Fitting a minibinder to ribosome-binding factor A

A binder for this site on ribosome-binding factor A, from Candidatus Bipolaricaulota, faced several kinds of chemistry at once. One helix set acidic and basic side chains close together, a strand offered backbone hydrogen bonds, and the C-terminal stretch presented a tryptophan among prolines. All structures and binding outcomes here were computed predictions, not laboratory measurements.

Target sequence: MRWRARARLAELIAREIADILEFEAKDPILREALPTILGVELSPDGQEAKVLVYISGTEEERARVMAAFAKDTGFLRSALAKRLQIRRVPRLTFALDTSPDRWASP

Starting minibinder, 85 residues: QPPILTEEEIEEVVRRFLEELEKGRNRLRVNFPGGYIKLKRRKGRVYVELTHKGYFVRMVYREPISDEELFEAVREIMRYLEELQ

Co-folded model of the target and the binder:
């Protein structure tokens, strides 16, 4: 996959996942946590997408939310597939990025 | 490295968003070279969405958030994206 096409797909995935979390997710853990999307990292072949997320809170709260992401991956990938209308939606993984703890507190 | 928007431009975006809220609207999108910023208020939350040159962030804040806090949030998100580039 060419680098420009990969960058555009990563941005699109990030936007669509953010919308899915806001409008379609039913898991109360994900809805209550208000997870922030910091971006998407695509593998070079475009078959794997790592979604970078931020959640404020304790280690226990963060672990609970990350477990909910793992549990709901199939739903999120299926919802993403419908929105993108493409046949090869990347496999999704979710990774917590706590760097915003340094700057995201108003 | 030049900022994506100057502090004065960030102030203007926040001010315009607050004006839209006063008019009964709930969002503002501002385009700029290489991307856009979108502010939205919905169901007790404020969303700050920023894209620039293929990088994307959507931060979610629980209300209440003061005008100054919102300005600082946008500035920090801009800085985050600038550091990625």
């Amino acid at each position: 996959m060419r680098w420009r096409a990969r960058a555009r797909l990563a941005e699109l995935i990030a936007r669509e996942i953010a919308d899915i979390l806001e409008f379609e997710a039913k898991d109360p853990i994900l809805r209550e946590a208000l997870p922030t999307i910091l971006g998407v990292e695509l593998s070079p072949d475009g078959q794997e997408a790592k979604v970078l997320v931020y959640i404020s809170g304790t280690e226990e709260e963060r672990a609970r939310v990350m477990a909910a992401f793992a549990k709901d991956t199939g739903f999120l990938r299926s919802a993403l597939a419908k929105r993108l209308q493409i046949r090869r939606v990347p496999r999704l993984t979710f990774a917590l990025d706590t760097s915003p703890d340094r700057w995201a507190s108003p | 490295q030049p900022p994506i928007l100057t502090e004065e431009e960030i102030e203007e975006v926040v001010r315009r968003f607050l004006e839209e809220l006063e008019k009964g609207r709930n969002r503002l999108r501002v385009n700029f070279p290489g991307g856009y910023i979108k502010l939205k208020r919905r169901k007790g939350r404020v969303y700050v969405e920023l894209t620039h040159k293929g990088y994307f962030v959507r931060m979610v804040y629980r209300e209440p958030i003061s005008d100054e806090e919102l300005f600082e949030a946008v500035r920090e998100i801009m800085r985050y994206l600038e550091e990625l580039q």

Each candidate was made from the best design so far, called the reference, and compared with it.

The first candidate combined R42K and Y80F. Binder Arg42 had formed a salt bridge with target Glu22 and leaned on Phe23, while binder Tyr80 had touched target Leu38 and Trp103 and hydrogen-bonded to the Leu38 backbone. Probably, these edits left the binder holding the target far less tightly. No reliable pose emerged, so contacts could not explain the loss.

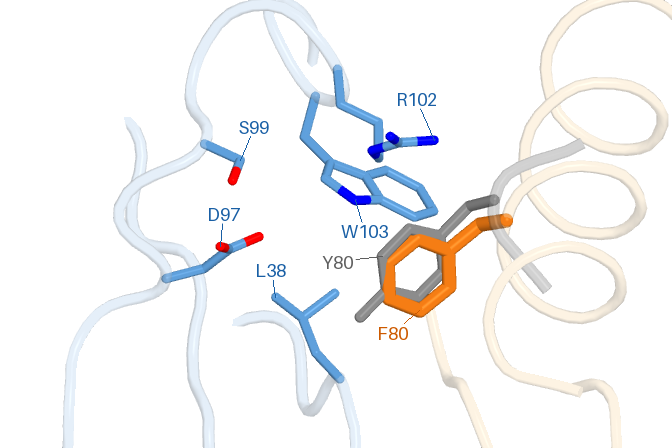
Y80F is shown with target Leu38, Asp97 and Trp103, the old side chain in gray, the new in orange and the target's residues in blue. The close-ups each come from a single predicted structure, whose polar contacts are dashed; the text counts only contacts that most of the models share.

R58K and M59I changed the binder's fourth strand. Arg58 had paired with target Asp19 and Glu22 and bonded to the backbones of Ala18 and Ile37; Met59 had rested on target Thr36 and Trp103. The predicted verdict was impaired binding. Most contacts survived, but the hydrogen bond to Ala18 vanished, as did binder Tyr80's to Leu38. The shorter lysine or the branched isoleucine may have shifted the fit.

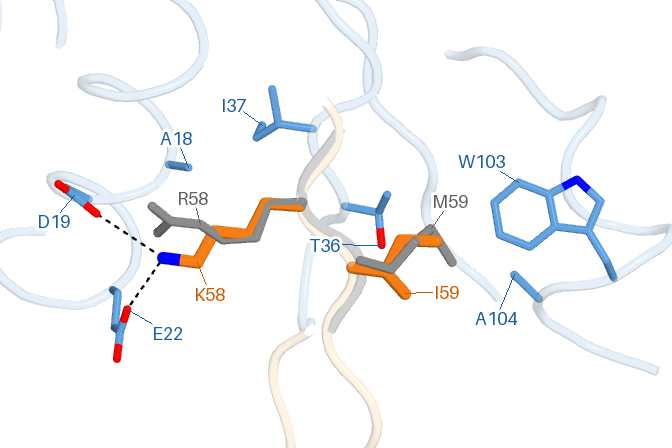
R58K and M59I are shown with target Ala18, Asp19, Glu22, Thr36 and Trp103.

V57D and Y80W replaced two binder residues that had lain against target Leu38. This variant seemed, as modelled, to bind about as strongly as the reference. Its pose differed, however: binder Asp57 paired with target Arg102, and Trp80 found no lasting partner. The new salt bridge perhaps offset lost packing. Neither edit was kept.

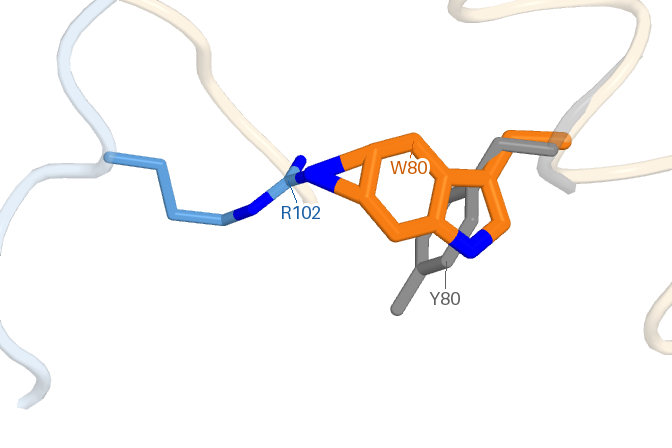
Y80W is shown near target Arg102, with the old binder laid onto the new pose.

Next came Y36N and R62V. Binder Tyr36 had hydrogen-bonded to target Arg15, and binder Arg62 had reached target Leu34 and the Glu32 backbone. With these edits, the binder was expected to bind much less avidly. Asn36 made no stable contact and Val62 only grazed Leu34, suggesting that both were too short. Other hydrogen bonds disappeared, and binder Glu49 came near the like-charged target Asp19.

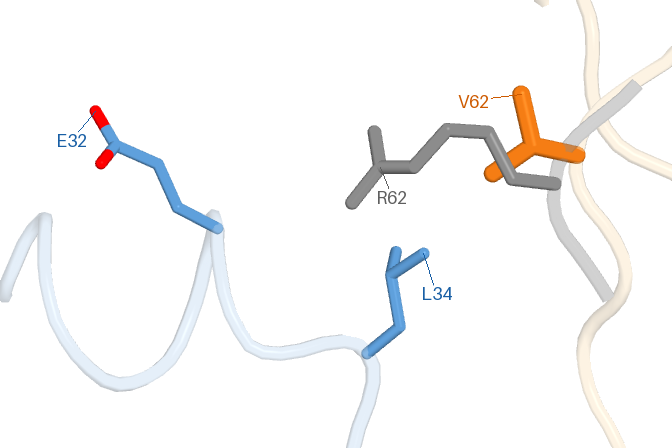
R62V is shown with target Glu32 and Leu34.

E72I and E76T altered the binder's second helix, where Glu72 had lacked a regular partner and Glu76 had touched target Trp103. The pair made predicted binding stronger. Ile72 settled against target Ala104, Ser105 and Pro106, while Thr76 met target Pro100 and Trp103 and bonded to the latter's backbone. Binder Arg75, Arg79 and Tyr80 also gained contacts, although a few were lost elsewhere. Uncharged side chains plausibly suited this largely nonpolar stretch better than carboxylates, which are costly to pull out of water. Both edits entered the reference.

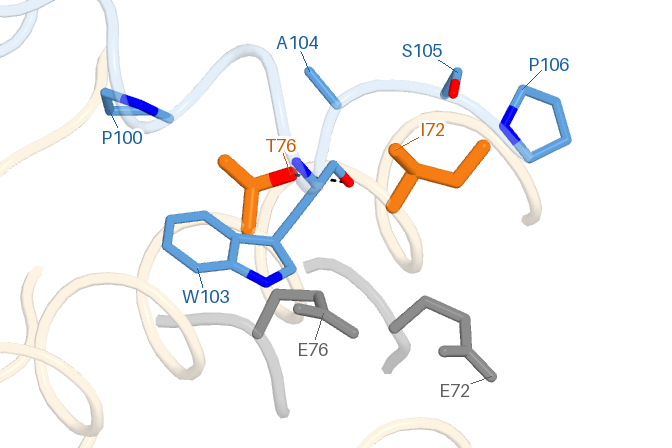
E72I and E76T are shown with target Pro100 and Trp103 through Pro106.

F32I was then paired with R58K. Binder Phe32 had made no steady contact, whereas Arg58 had bridged to target Asp19 and Glu22 while lying near the positive Arg15. Probably, the binder held on just as tightly. Ile32 stayed disengaged, and Lys58 preserved both salt bridges and the backbone bond to target Ile37, so lysine appeared an adequate substitute here. The reference stood.

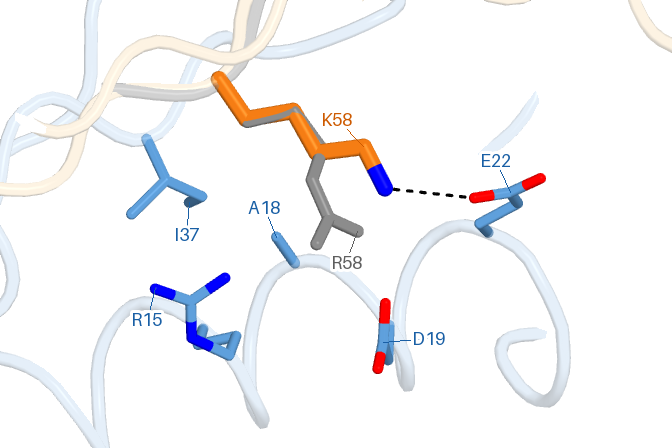
R58K is shown with target Arg15, Asp19, Glu22 and Ile37.

Another candidate carried K40R and F56R. Binder Lys40 had paired with target Glu22, and binder Phe56 had covered target Ala14 and Arg15. The computed verdict was severe impairment. Arg40 lost the salt bridge, Arg56 sat beside Arg15, and binder Tyr36 and Glu49 both let go of that target arginine. Replacing an aromatic cover with a repelling charge was a likely cause, though it was not tested alone.

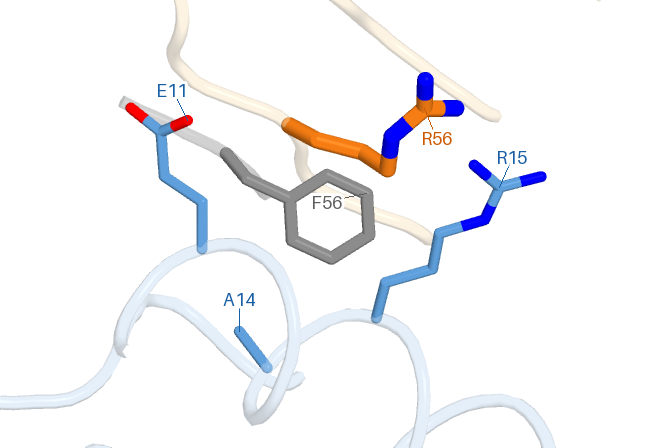
F56R is shown with target Glu11, Ala14 and Arg15.

Y36F, R42Y and R79L replaced binder residues that had engaged target Arg15, the Glu22 and Phe23 pair, and Trp103, respectively. The modelled variant seemed to bind far less strongly than the reference. Leu79 still touched Trp103, but Phe36 and Tyr42 had no lasting partners, and the backbone bond to target Ile37 broke. Losing a hydroxyl and a positive charge may have loosened the hold on the target's charged helix.

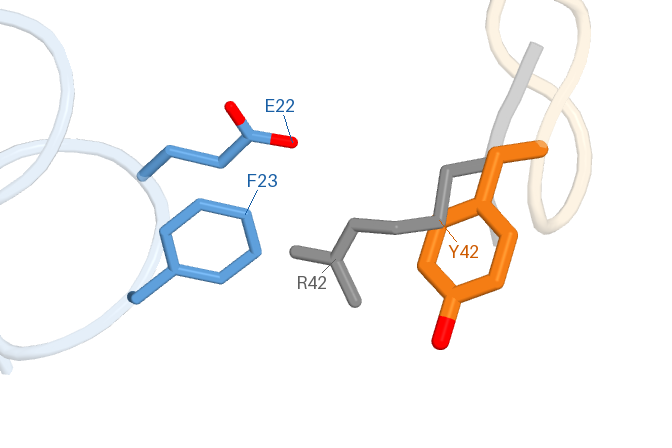
R42Y is shown with target Glu22 and Phe23.

R58D and Y61E put acids on the binder's fourth strand, where Arg58 had paired with target Asp19 and Glu22 and Tyr61 had brushed target Leu34. With these edits, the binder may well have bound far less avidly. The complex could not be modelled with confidence, but repulsion between Asp58 and the target's two acids was a reasonable suspicion.

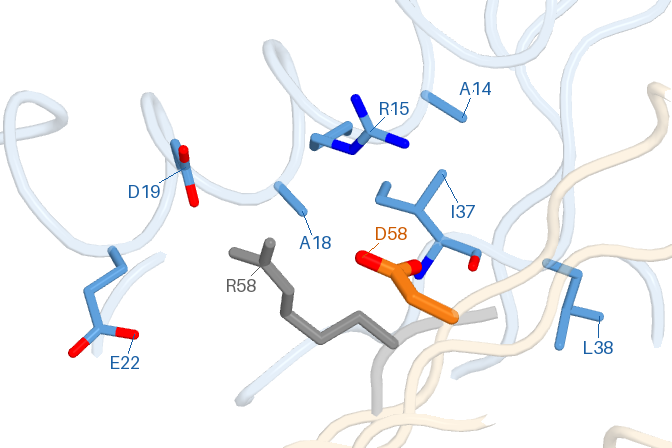
R58D is shown with target Ala18, Asp19, Glu22 and Ile37.

T51R and R75S followed. Binder Thr51 had skimmed target Glu11 and Arg15, and binder Arg75 had bonded to the backbone of target Ser105. The edits made predicted binding much weaker. Arg51 gained a salt bridge to Glu11 but approached the like-charged Arg15, while Ser75 lost touch. Repulsion and the missing hydrogen bond may have outweighed the new ion pair.

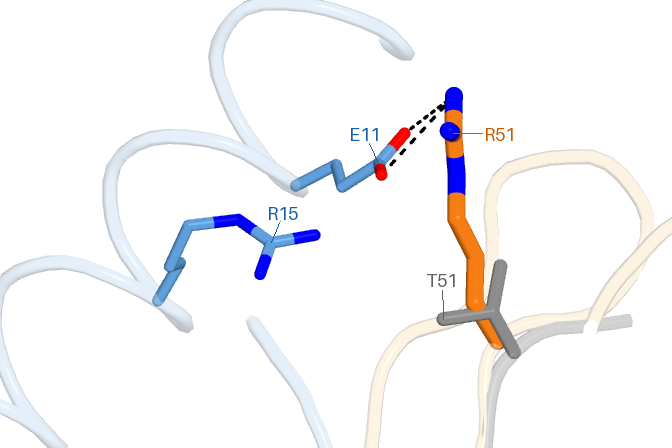
T51R is shown with target Glu11 and Arg15.

K40R, R58K and E83A all changed salt-bridging residues. Binder Lys40 and Arg58 had shared target Glu22, and binder Glu83 had paired with target Arg102 while touching Trp103. Probably, binding remained about as tight. Arg40 and Lys58 kept their bridges, and Ala83 retained only the Trp103 contact, implying that the Arg102 bridge added little. The edits were not adopted.

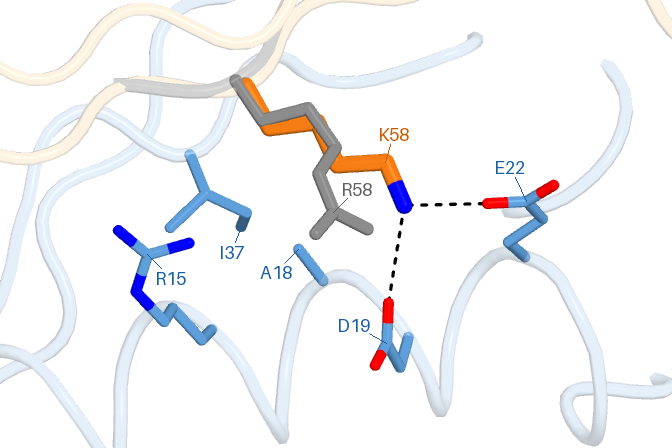
R58K is shown with target Ala18, Asp19 and Glu22.

E7D came with V60G. Binder Glu7 had no consistent target contact, and binder Val60 had rested against target Leu34. The predicted verdict was improvement. Gly60 scarcely reached Leu34, binder Arg62 lost its packing there, and binder Thr76 gained contact with target Ala104. These small changes did not readily explain the gain. Both edits were carried forward.

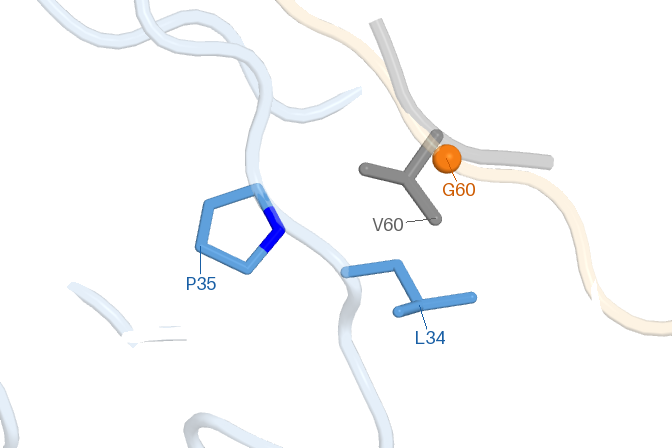
V60G is shown with target Leu34 and Pro35.

Y55H, R58Y and Y61K revisited the binder's fourth strand. Tyr55 had lacked a steady partner, Arg58 had bridged to target Asp19 and Glu22, and Tyr61 had grazed target Leu34. This variant seemed, by prediction, to bind more strongly than the reference, and replaced it. Tyr58 traded the salt bridges for a hydrogen bond to Glu22, keeping its contacts with target Ala18 and Ile37. His55 stayed free, and Lys61 brushed target Leu34 and Ser56. A ring may have covered Ala18 at less cost than a charged group, but no single edit could be credited.

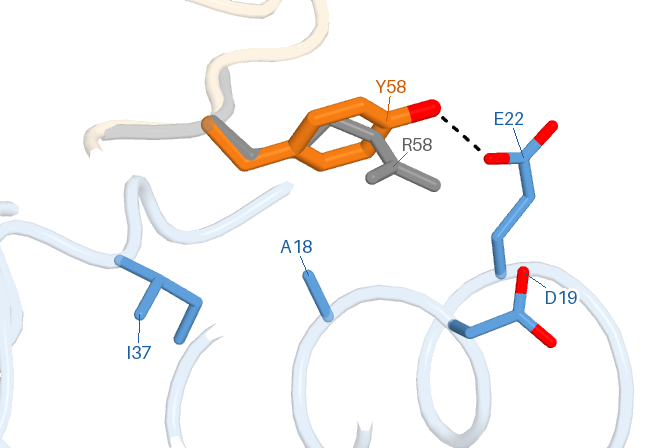
R58Y is shown with target Ala18, Asp19, Glu22 and Ile37.

T51E and T76Y replaced two binder threonines. Thr51 had lightly touched target Arg15, and Thr76 had nestled among target Pro100, Trp103 and Ala104. With this pair, the binder was expected to bind far less avidly. Glu51 lay near the like-charged target Glu11, and binder Glu49 lost its bridge to Arg15. Tyr76 met target Trp103 and Ser105 without threonine's hydrogen bond to the backbone. Repulsion and excess bulk could both have contributed.

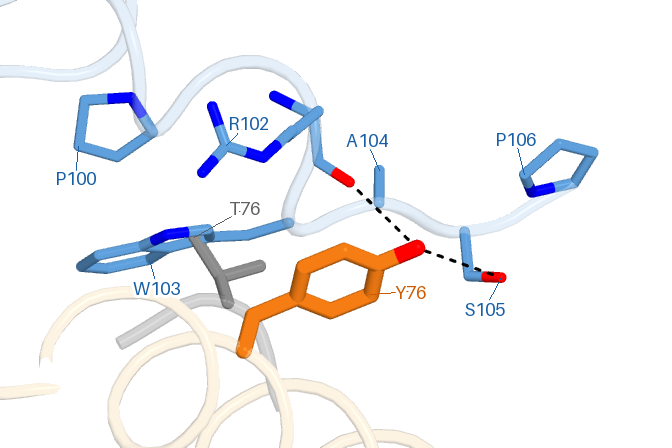
T76Y is shown with target Pro100, Trp103, Ala104 and Ser105.

K40R and E83A recurred with D67E. Binder Lys40 and Glu83 had paired with target Glu22 and Arg102, respectively, while binder Asp67 had no stable partner. The edits made computed binding essentially no different. Arg40 held Glu22, Glu67 remained unengaged and Ala83 touched target Trp103, again suggesting a dispensable Arg102 bridge. The reference was retained.

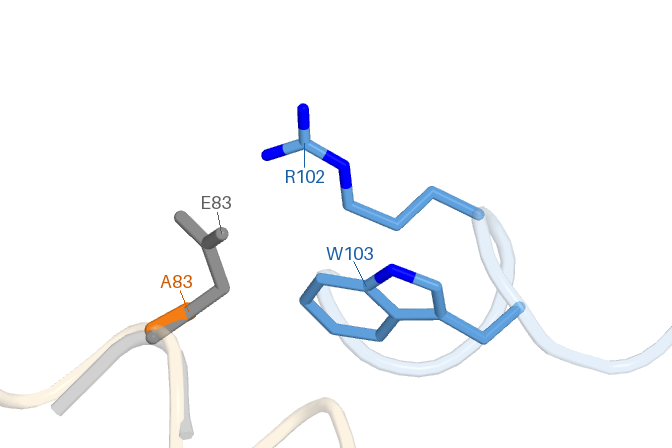
E83A is shown with target Arg102 and Trp103.

E49Y, T76W and Y80M were tried together. Binder Glu49 had paired with target Arg15; binder Thr76 and Tyr80 had packed against target Trp103, bonding to its backbone and to Asp97, respectively. Probably, these edits left binding far less tight. Trp76 spread across the target's C-terminal stretch, but Met80 lost Asp97 and Trp103, and Tyr49 bonded to target Glu22 while binder Tyr58 ceased to. Broader packing apparently could not repay the disrupted polar pairings.

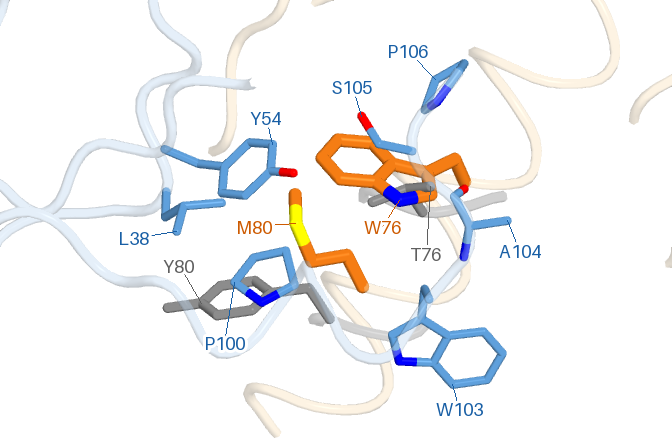
T76W and Y80M are shown with target Leu38, Tyr54, Pro100, Trp103 and Pro106.

The best design overall carried E7D, Y55H, R58Y, V60G, Y61K, E72I and E76T. It had a confidently modelled interface and was predicted to bind far better than the start.

Final sequence: QPPILTDEEIEEVVRRFLEELEKGRNRLRVNFPGGYIKLKRRKGRVYVELTHKGHFVYMGKREPISDEELFIAVRTIMRYLEELQ

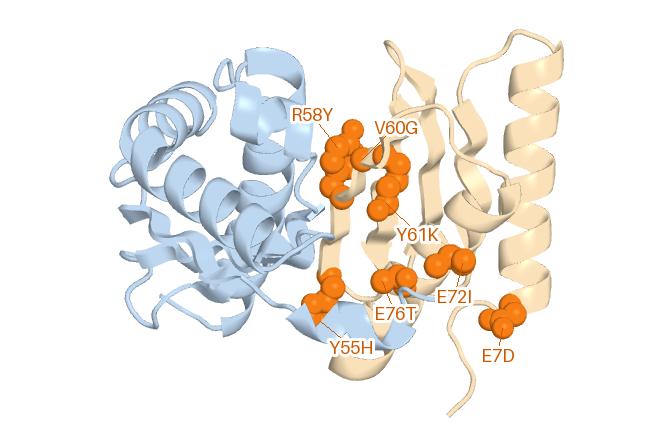
The final complex is shown with the target pale blue, the binder pale orange and side chains that differ from the start as orange spheres.

Along the target's charged helix, the predictions favored positive side chains at binder positions 40 and 42 for target Glu22, a tyrosine at 36 and an acid at 49 for target Arg15, and aromatic rings at 56 and 58 over target Ala18, with the backbone of 58 bonded to target Ile37. Around target Trp103, they favored a nonpolar residue at binder position 72 together with a small hydroxyl-bearing one at 76, supported by binder Arg75 and Tyr80. Since edits always came in groups, the warnings were inferences: avoid either charge at binder position 51, a positive charge at 56, an acid at 58, large rings at 76, and loss of the hydroxyl at 36.